The target is a helix-turn-helix protein from Saccharothrix.

Target sequence: MPRTTTRTNGVAIRTIRVLSGLSVRDVVARLDDLGVSAHPDHIRNLETGARKGSREELVAALATVLDVPFETIASIR

Starting binder, a nanobody numbered sequentially along its chain: EVQLVESGGGLVQAGGSLRLSCAASGFTLTNSLIYWYRQAPGKEREWVAAIDVFGDTNYADSVKGRFTISRDNSKNTVYLQMNSLKPEDTAVYYCNVLKFYSPRRRRFYWGQGTQVTVSS

The two are predicted to dock like this:
């Protein structure tokens, strides 16, 4: 297996983003403010499940942007 | 005042089925992301299934194809249908609701848990 990939719950990511009133571009901008670069398509693919996970740094930053515990959008380590 | 109450757990033979229920009172399940989690003795809690406001669902790989989450908003209740149960499904199952009252105001609610024991 390559380096660790954290599995994500895309249904949770999308739902929290939508109910928080954030666009995908808003999420990308906030990730960038935290020093984490991600293309909007990467976020969209996590939401649909086309991408099953991402590196831990990105998932942790995403949880911060969405203001939820890490475990809410990711598999428990 | 505010409660999530799980029910439907019990002892079942491997290969059997159970249906868990989670009834909410004191708030409505609208604008909620709803999870079932489980925790086996000595292990960390893990999510099992989730359902969103649009009815979209997601499942942990270990239960995919065997478990089905659903909701009935008229009864303010969420269900977990568990089929083809295995001993490794033995755990306390918790209902968890992330309720959005506004974009910036959200609450987590947890039930007390219901024990599921699957014997070989």
């Amino acid at each position: 297996m390559p380096r660790t990939t954290t599995r994500t719950n895309g249904v949770a990511i999308r739902t929290i983003r939508v109910l928080s009133g954030l666009s995908v571009r808003d999420v990308v901008a906030r990730l960038d403010d935290l020093g984490v670069s991600a293309h909007p398509d990467h976020i969209r693919n996590l939401e649909t499940g086309a991408r099953k996970g991402s590196r831990e740094e990105l998932v942790a930053a995403l949880a911060t942007v969405l203001d939820v515990p890490f475990e809410t959008i990711a598999s428990i380590r | 005042e505010v409660q999530l109450v799980e029910s439907g757990g019990g002892l079942v033979q491997a290969g059997g089925s159970l249906r868990l229920s989670c009834a909410a009172s004191g708030f409505t399940l609208t604008n909620s992301l709803i999870y079932w989690y489980r925790q086996a003795p000595g292990k960390e809690r893990e999510w099992v299934a989730a359902i969103d406001v649009f009815g979209d669902t997601n499942y942990a790989d270990s239960v995919k194809g065997r478990f089905t989450i659903s909701r009935d908003n008229s009864k303010n209740t969420v269900y977990l249908q568990m089929n083809s149960l295995k001993p490794e499904d033995t755990a306390v199952y918790y209902c968890n609701v992330l309720k959005f009252y506004s974009p910036r105001r959200r609450r987590f609610y947890w039930g007390q848990g219901t024990q599921v024991t699957v014997s070989s």

All structures and outcomes here were computed, not measured, and may not reflect real binding.

## Mutant 1: R106Y

The binder's Arg106, in CDR3, hydrogen-bonded to target Ser20 and the backbone of Leu66. Introduced into the starting design, R106Y produced a large predicted loss in binding. No reliable pose emerged, so new contacts could not be read. A rigid, uncharged ring may have been unable to replace arginine's flexible reach.

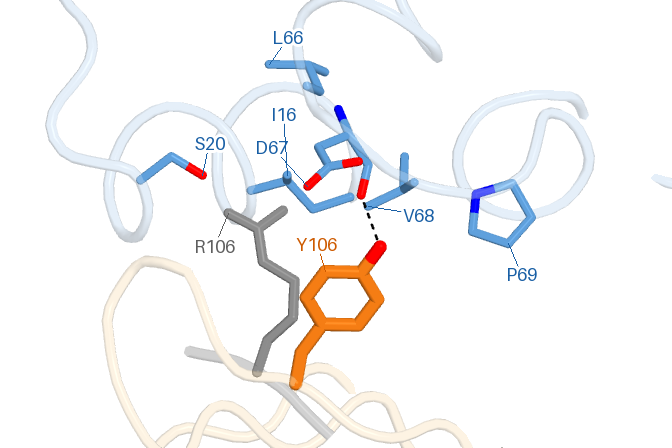
R106Y near target Ser20, Leu66 and Asp67, with the old side chain gray, the new one orange and target residues blue. The close-ups each come from a single predicted structure, whose polar contacts are dashed; only those that persist from model to model count as bonds in the text.

## Mutant 2: F54W

In CDR2, the binder's Phe54 only grazed target Arg14. The predicted effect of F54W was stronger binding. Tryptophan lay against Arg14, Thr15 and Val18 on a target helix, probably because its larger ring covered more surface. Binder Trp47 also gained a hydrogen bond to target Ser75. F54W was kept.

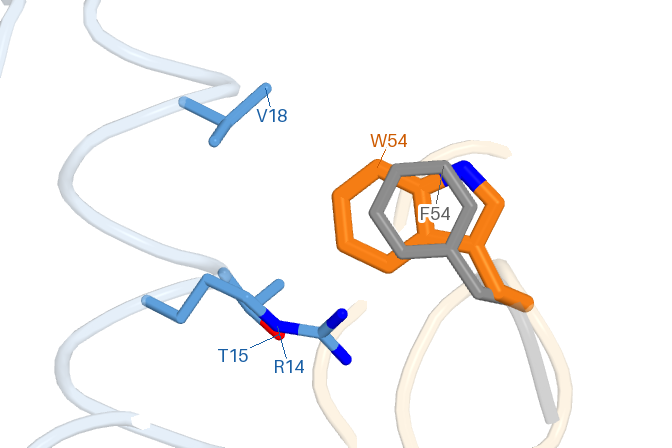
F54W beside target Arg14, Thr15 and Val18.

## Mutant 3: D52E and L98I

The binder's Asp52 (CDR2) contacted target Val11, hydrogen-bonded to Thr15 and formed a salt bridge with Arg14, while binder Leu98 (CDR3) rested on target Ile16. Predicted binding after D52E and L98I was far worse than that of the best design so far. Glu52 lost the hydrogen bond and salt bridge, Ile98 traded Ile16 for target Thr72, and binder Asp56 lost its own bridge to Arg14. Either substitution could have been responsible.

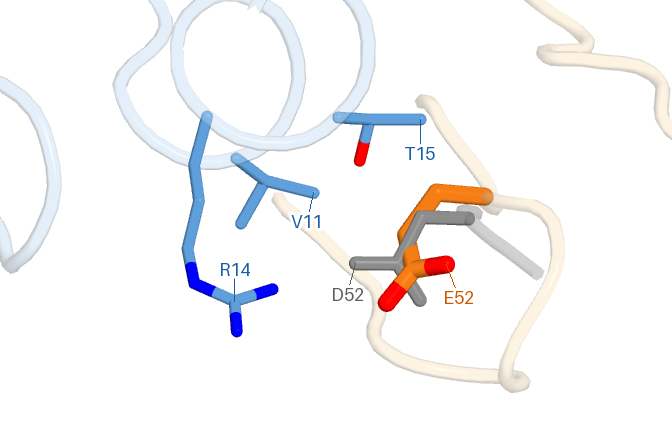
D52E beside target Val11, Arg14 and Thr15.

## Mutant 4: F108Q

The binder's Phe108, in CDR3, covered Val68 and Pro69 in a target loop. F108Q was predicted to weaken binding greatly. Glutamine only brushed target Pro69 and Thr72, suggesting that a polar amide was a poor replacement for a flat ring on this nonpolar patch.

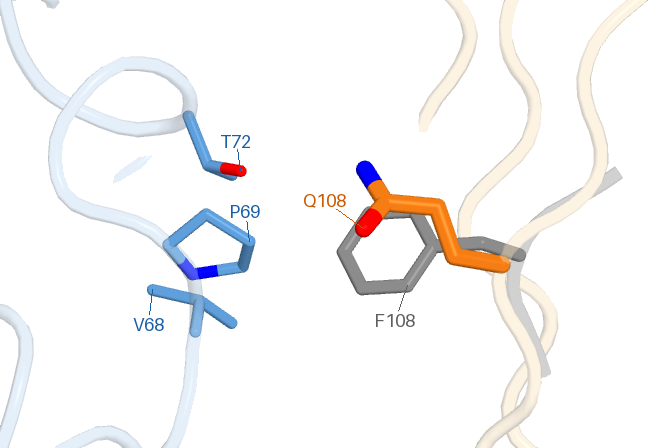
F108Q beside target Val68, Pro69 and Thr72.

## Mutant 5: A50I and R106K

The binder's Ala50 (CDR2) scarcely reached target Asn9, and its Arg106 hydrogen-bonded to target Ser20 and the backbone of Leu66 and Asp67. Together, A50I and R106K amounted to a predicted upgrade. Ile50 filled space against target Asn9, Val11 and Ala12. Lys106 lay along target Asp67 and Val68, keeping the backbone bond to Asp67 and adding a salt bridge to it. These gains apparently outweighed losses that included the bridges from binder Asp52 and Asp56 to target Arg14. Neither substitution was tested alone, and both were carried forward.

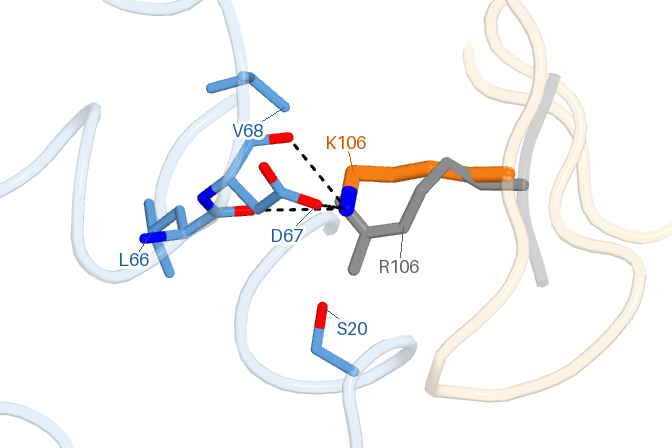
R106K beside target Ser20, Leu66, Asp67 and Val68.

## Mutant 6: L98Y

The binder's Leu98 sat against target Ile16. When L98Y was modeled, it appeared to impair binding severely. Tyrosine reached target Ile16, Val68 and Thr72, but binder Lys106 lost contact with Val68. The bulky ring may have crowded its neighbors.

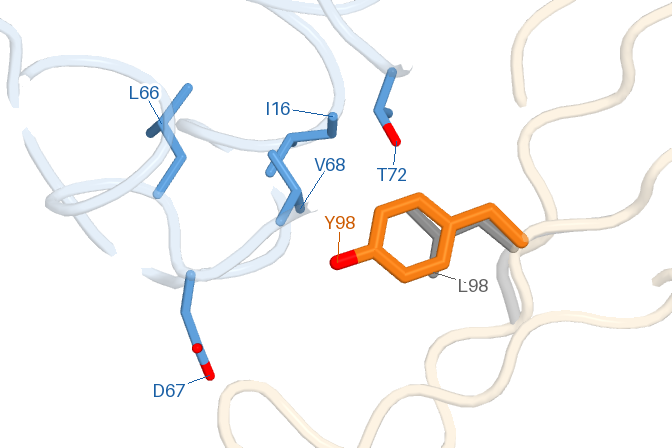
L98Y among target Ile16, Val68 and Thr72.

## Mutant 7: W54Y

The binder's Trp54 covered target Arg14, Thr15 and Val18. Introduced into the best design so far, W54Y produced no net change in predicted binding. Tyrosine touched the same residues only lightly, so the contacts did not explain the tie. Tryptophan stayed.

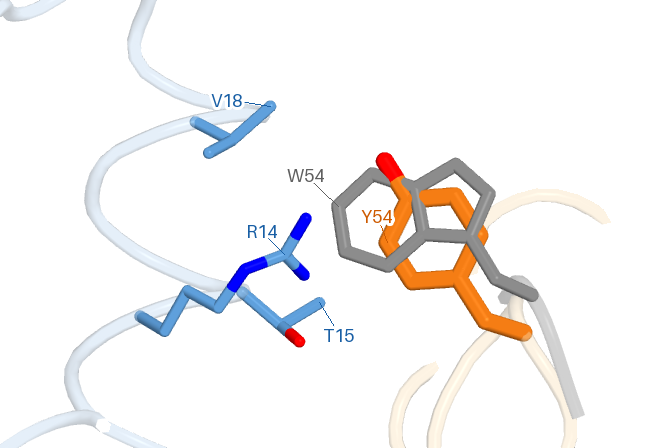
W54Y beside target Arg14, Thr15 and Val18.

## Mutant 8: F100I

In CDR3, the binder's Phe100 lay across Ile16 and Leu19 of the target helix. The expected effect of F100I was weaker binding. Isoleucine still reached both, but binder Lys106 lost its backbone hydrogen bond and close fit with target Asp67. The ring may have helped hold CDR3 in place.

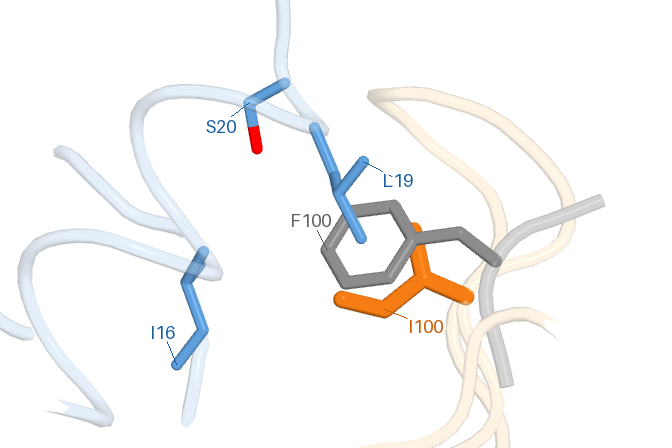
F100I beside target Ile16, Leu19 and Ser20.

## Mutant 9: F100L

Leucine next replaced the binder's Phe100 over target Ile16 and Leu19. Modeled binding after F100L was much worse than that of the best design so far. Only the Leu19 contact survived, and binder Lys106 again loosened from target Asp67. Hydrophobicity alone seemed insufficient here.

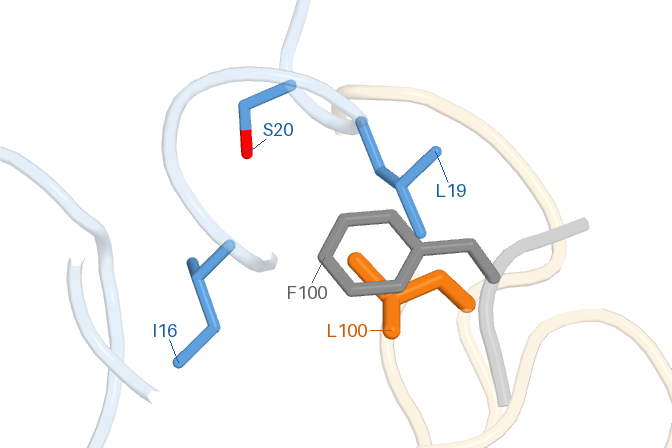
F100L near target Ile16, Leu19 and Ser20.

## Mutant 10: K106D

The binder's Lys106 lay along target Val68 and held Asp67 by a salt bridge and a backbone hydrogen bond. K106D sharply weakened predicted binding. Aspartate found no lasting contact, the pose shifted, and binder Pro103 left target Ser20. The short, negative side chain probably lacked reach and was repelled by Asp67.

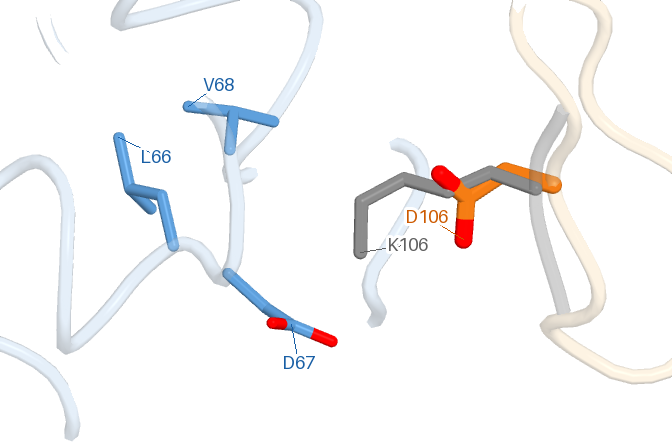
K106D near target Leu66, Asp67 and Val68.

## Mutant 11: P103F

The binder's Pro103, in CDR3, touched target Ser20. P103F counted as a neutral substitution for predicted binding. Phenylalanine spread over target Leu19, Ser20 and Gly21, though losing proline's rigidity may have offset the extra contact. Proline was retained.

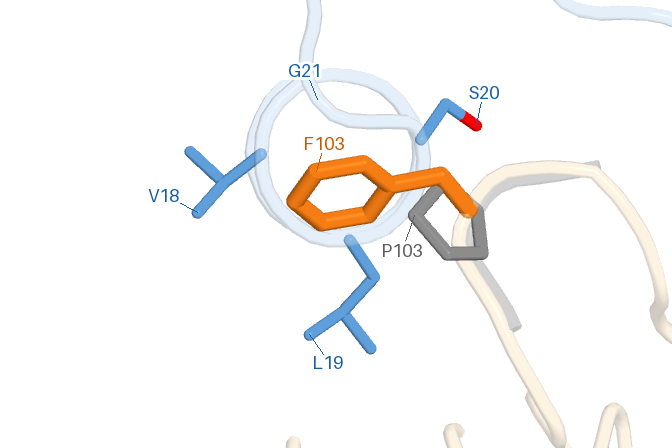
P103F beside target Leu19, Ser20 and Gly21.

## Mutant 12: D52N

The binder's Asp52, now without its salt bridge, contacted target Val11 and hydrogen-bonded to Thr15. In the model, D52N appeared to enhance binding. Asparagine made the same contacts, which left the gain unexplained, although a neutral amide may have been easier to bury than an unpaired charge. D52N joined the best design so far.

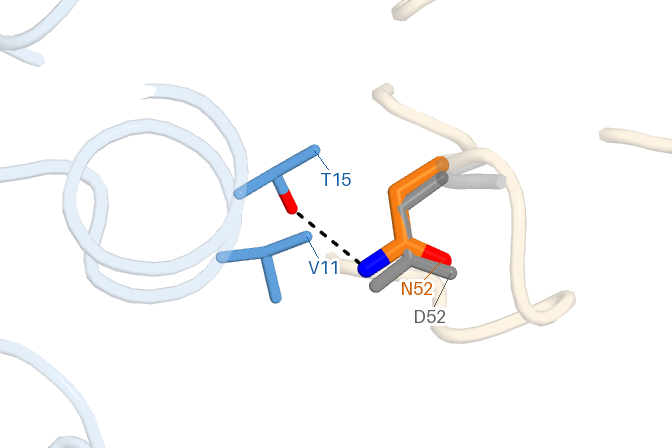
D52N beside target Val11 and Thr15.

## Mutant 13: N58D

The binder's Asn58, in CDR2, by now only skimmed target Asn9 and Val11. Added to the best design so far, N58D brought no net change in computed binding. Aspartate just brushed Val11, and the position probably contributed too little for its charge to matter. Asparagine stayed.

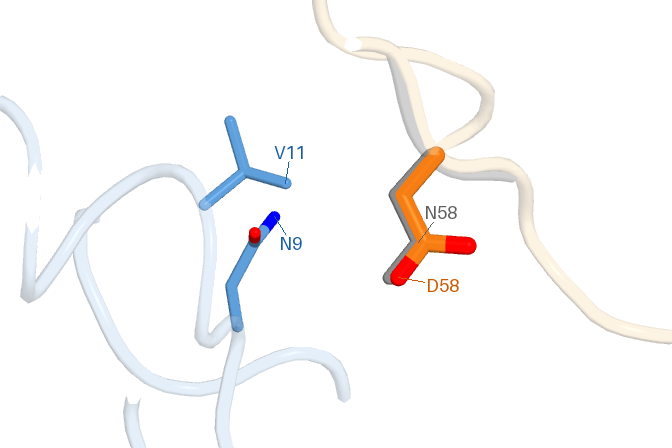
N58D near target Asn9 and Val11.

## Mutant 14: F100S

F100S removed the ring of binder Phe100 from target Ile16 and Leu19. Its predicted effect was much weaker binding. Serine reached only Leu19. Binder Lys106 gave up target Asp67, salt bridge included, and hydrogen-bonded to target Ser20 instead. This again suggested that the ring both covered the helix and supported the loop.

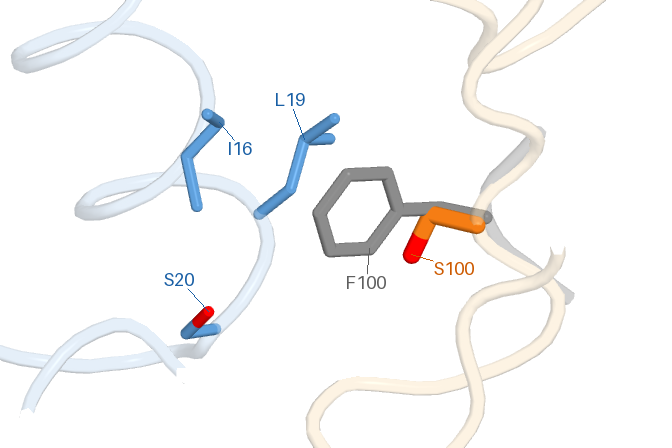
F100S near target Ile16, Leu19 and Ser20.

## Mutant 15: Y35S and F100E

The binder's Tyr35 (CDR1) leaned on target Thr72 and hydrogen-bonded to its backbone, while binder Phe100 covered target Ile16 and Leu19. Predicted binding after Y35S and F100E fell far below that of the best design so far. Ser35 made no stable contact, Glu100 kept only Leu19, and binder Lys106 lost its hold on target Asp67. Serine was probably too short and glutamate ill-suited to a nonpolar surface, but their effects could not be separated.

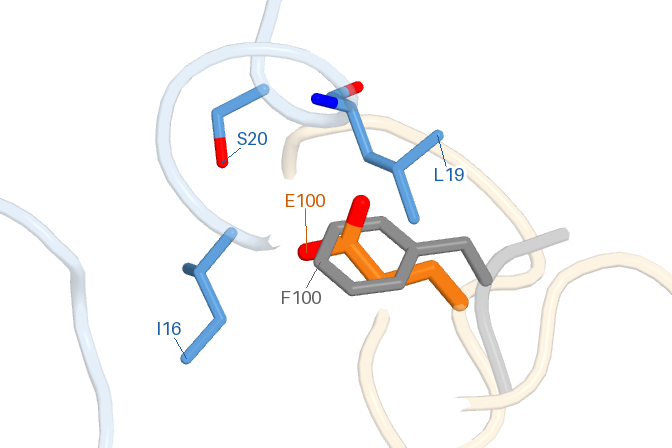
F100E near target Ile16, Leu19 and Ser20.

## Mutant 16: F108W

The binder's Phe108 now rested on target Pro69 and Thr72. F108W weakened binding in the prediction. Tryptophan kept Thr72 but lost Pro69, perhaps because the larger ring could not sit the same way. As with glutamine, a poorer fit to Pro69 accompanied the loss.

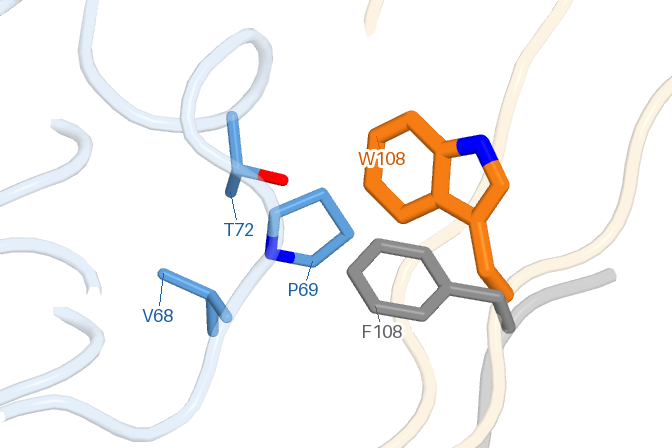
F108W near target Val68, Pro69 and Thr72.

## Mutant 17: T57W

The binder's Thr57, in CDR2, had only marginal contact with target Val11. T57W was a neutral substitution in the model. Tryptophan added no contact, probably because it pointed away from the target, and it was not adopted.

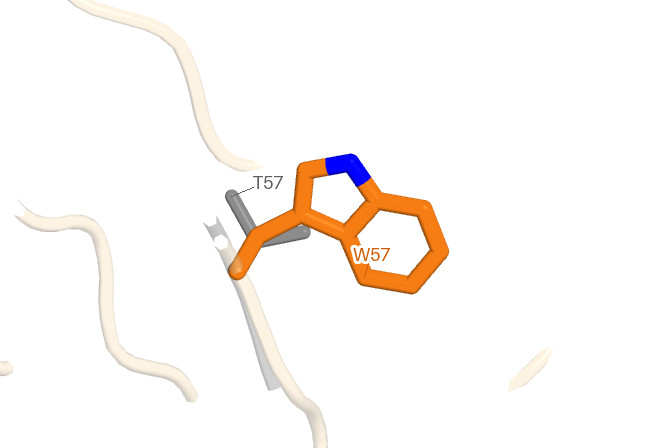
T57W, with no target residue close enough to be drawn.

## The final design and what the target wants

The best design overall was mutant 12, carrying A50I, D52N, F54W and R106K. It was predicted to bind far better than the starting design, with a confidently modeled interface.

Final sequence: EVQLVESGGGLVQAGGSLRLSCAASGFTLTNSLIYWYRQAPGKEREWVAIINVWGDTNYADSVKGRFTISRDNSKNTVYLQMNSLKPEDTAVYYCNVLKFYSPRRKRFYWGQGTQVTVSS

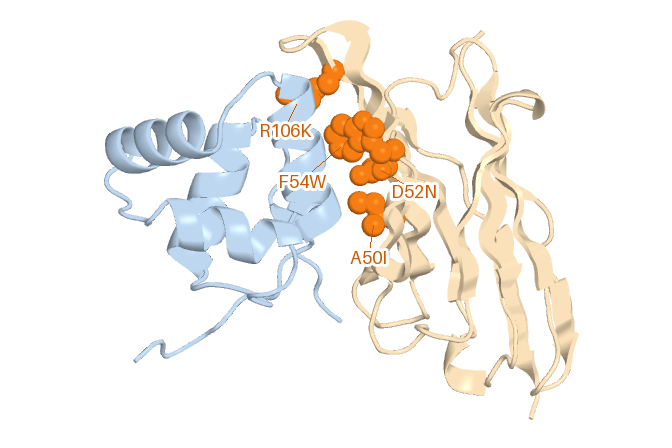
The final complex, with the target pale blue, the binder pale orange and the side chains that differ from the start as orange spheres.

Along the target helix from Val11 to Ser20, the predictions favored close, largely nonpolar cover. Binder position 100 needed phenylalanine over target Ile16 and Leu19, and leucine suited position 98. In CDR2, they favored tryptophan or tyrosine at 54 and a neutral asparagine at 52, hydrogen-bonded to target Thr15. Isoleucine at binder position 50 fitted against target Val11 and Ala12, though its predicted gain was shared with R106K.

Across target Asp67 to Thr72, the predictions favored a long, positive side chain at binder position 106 and phenylalanine at 108. Binder Tyr35 held target Thr72, and framework Arg45 and Asp61 formed salt bridges with target Glu71 and Arg7, but none of these was tested alone.

The predictions disfavored aliphatic or polar residues at binder position 100, tyrosine at 98, aspartate or tyrosine at 106, and glutamine or tryptophan at 108. Positions 57, 58 and 103 tolerated the substitutions tried, and touching more of the target did not by itself improve predicted binding.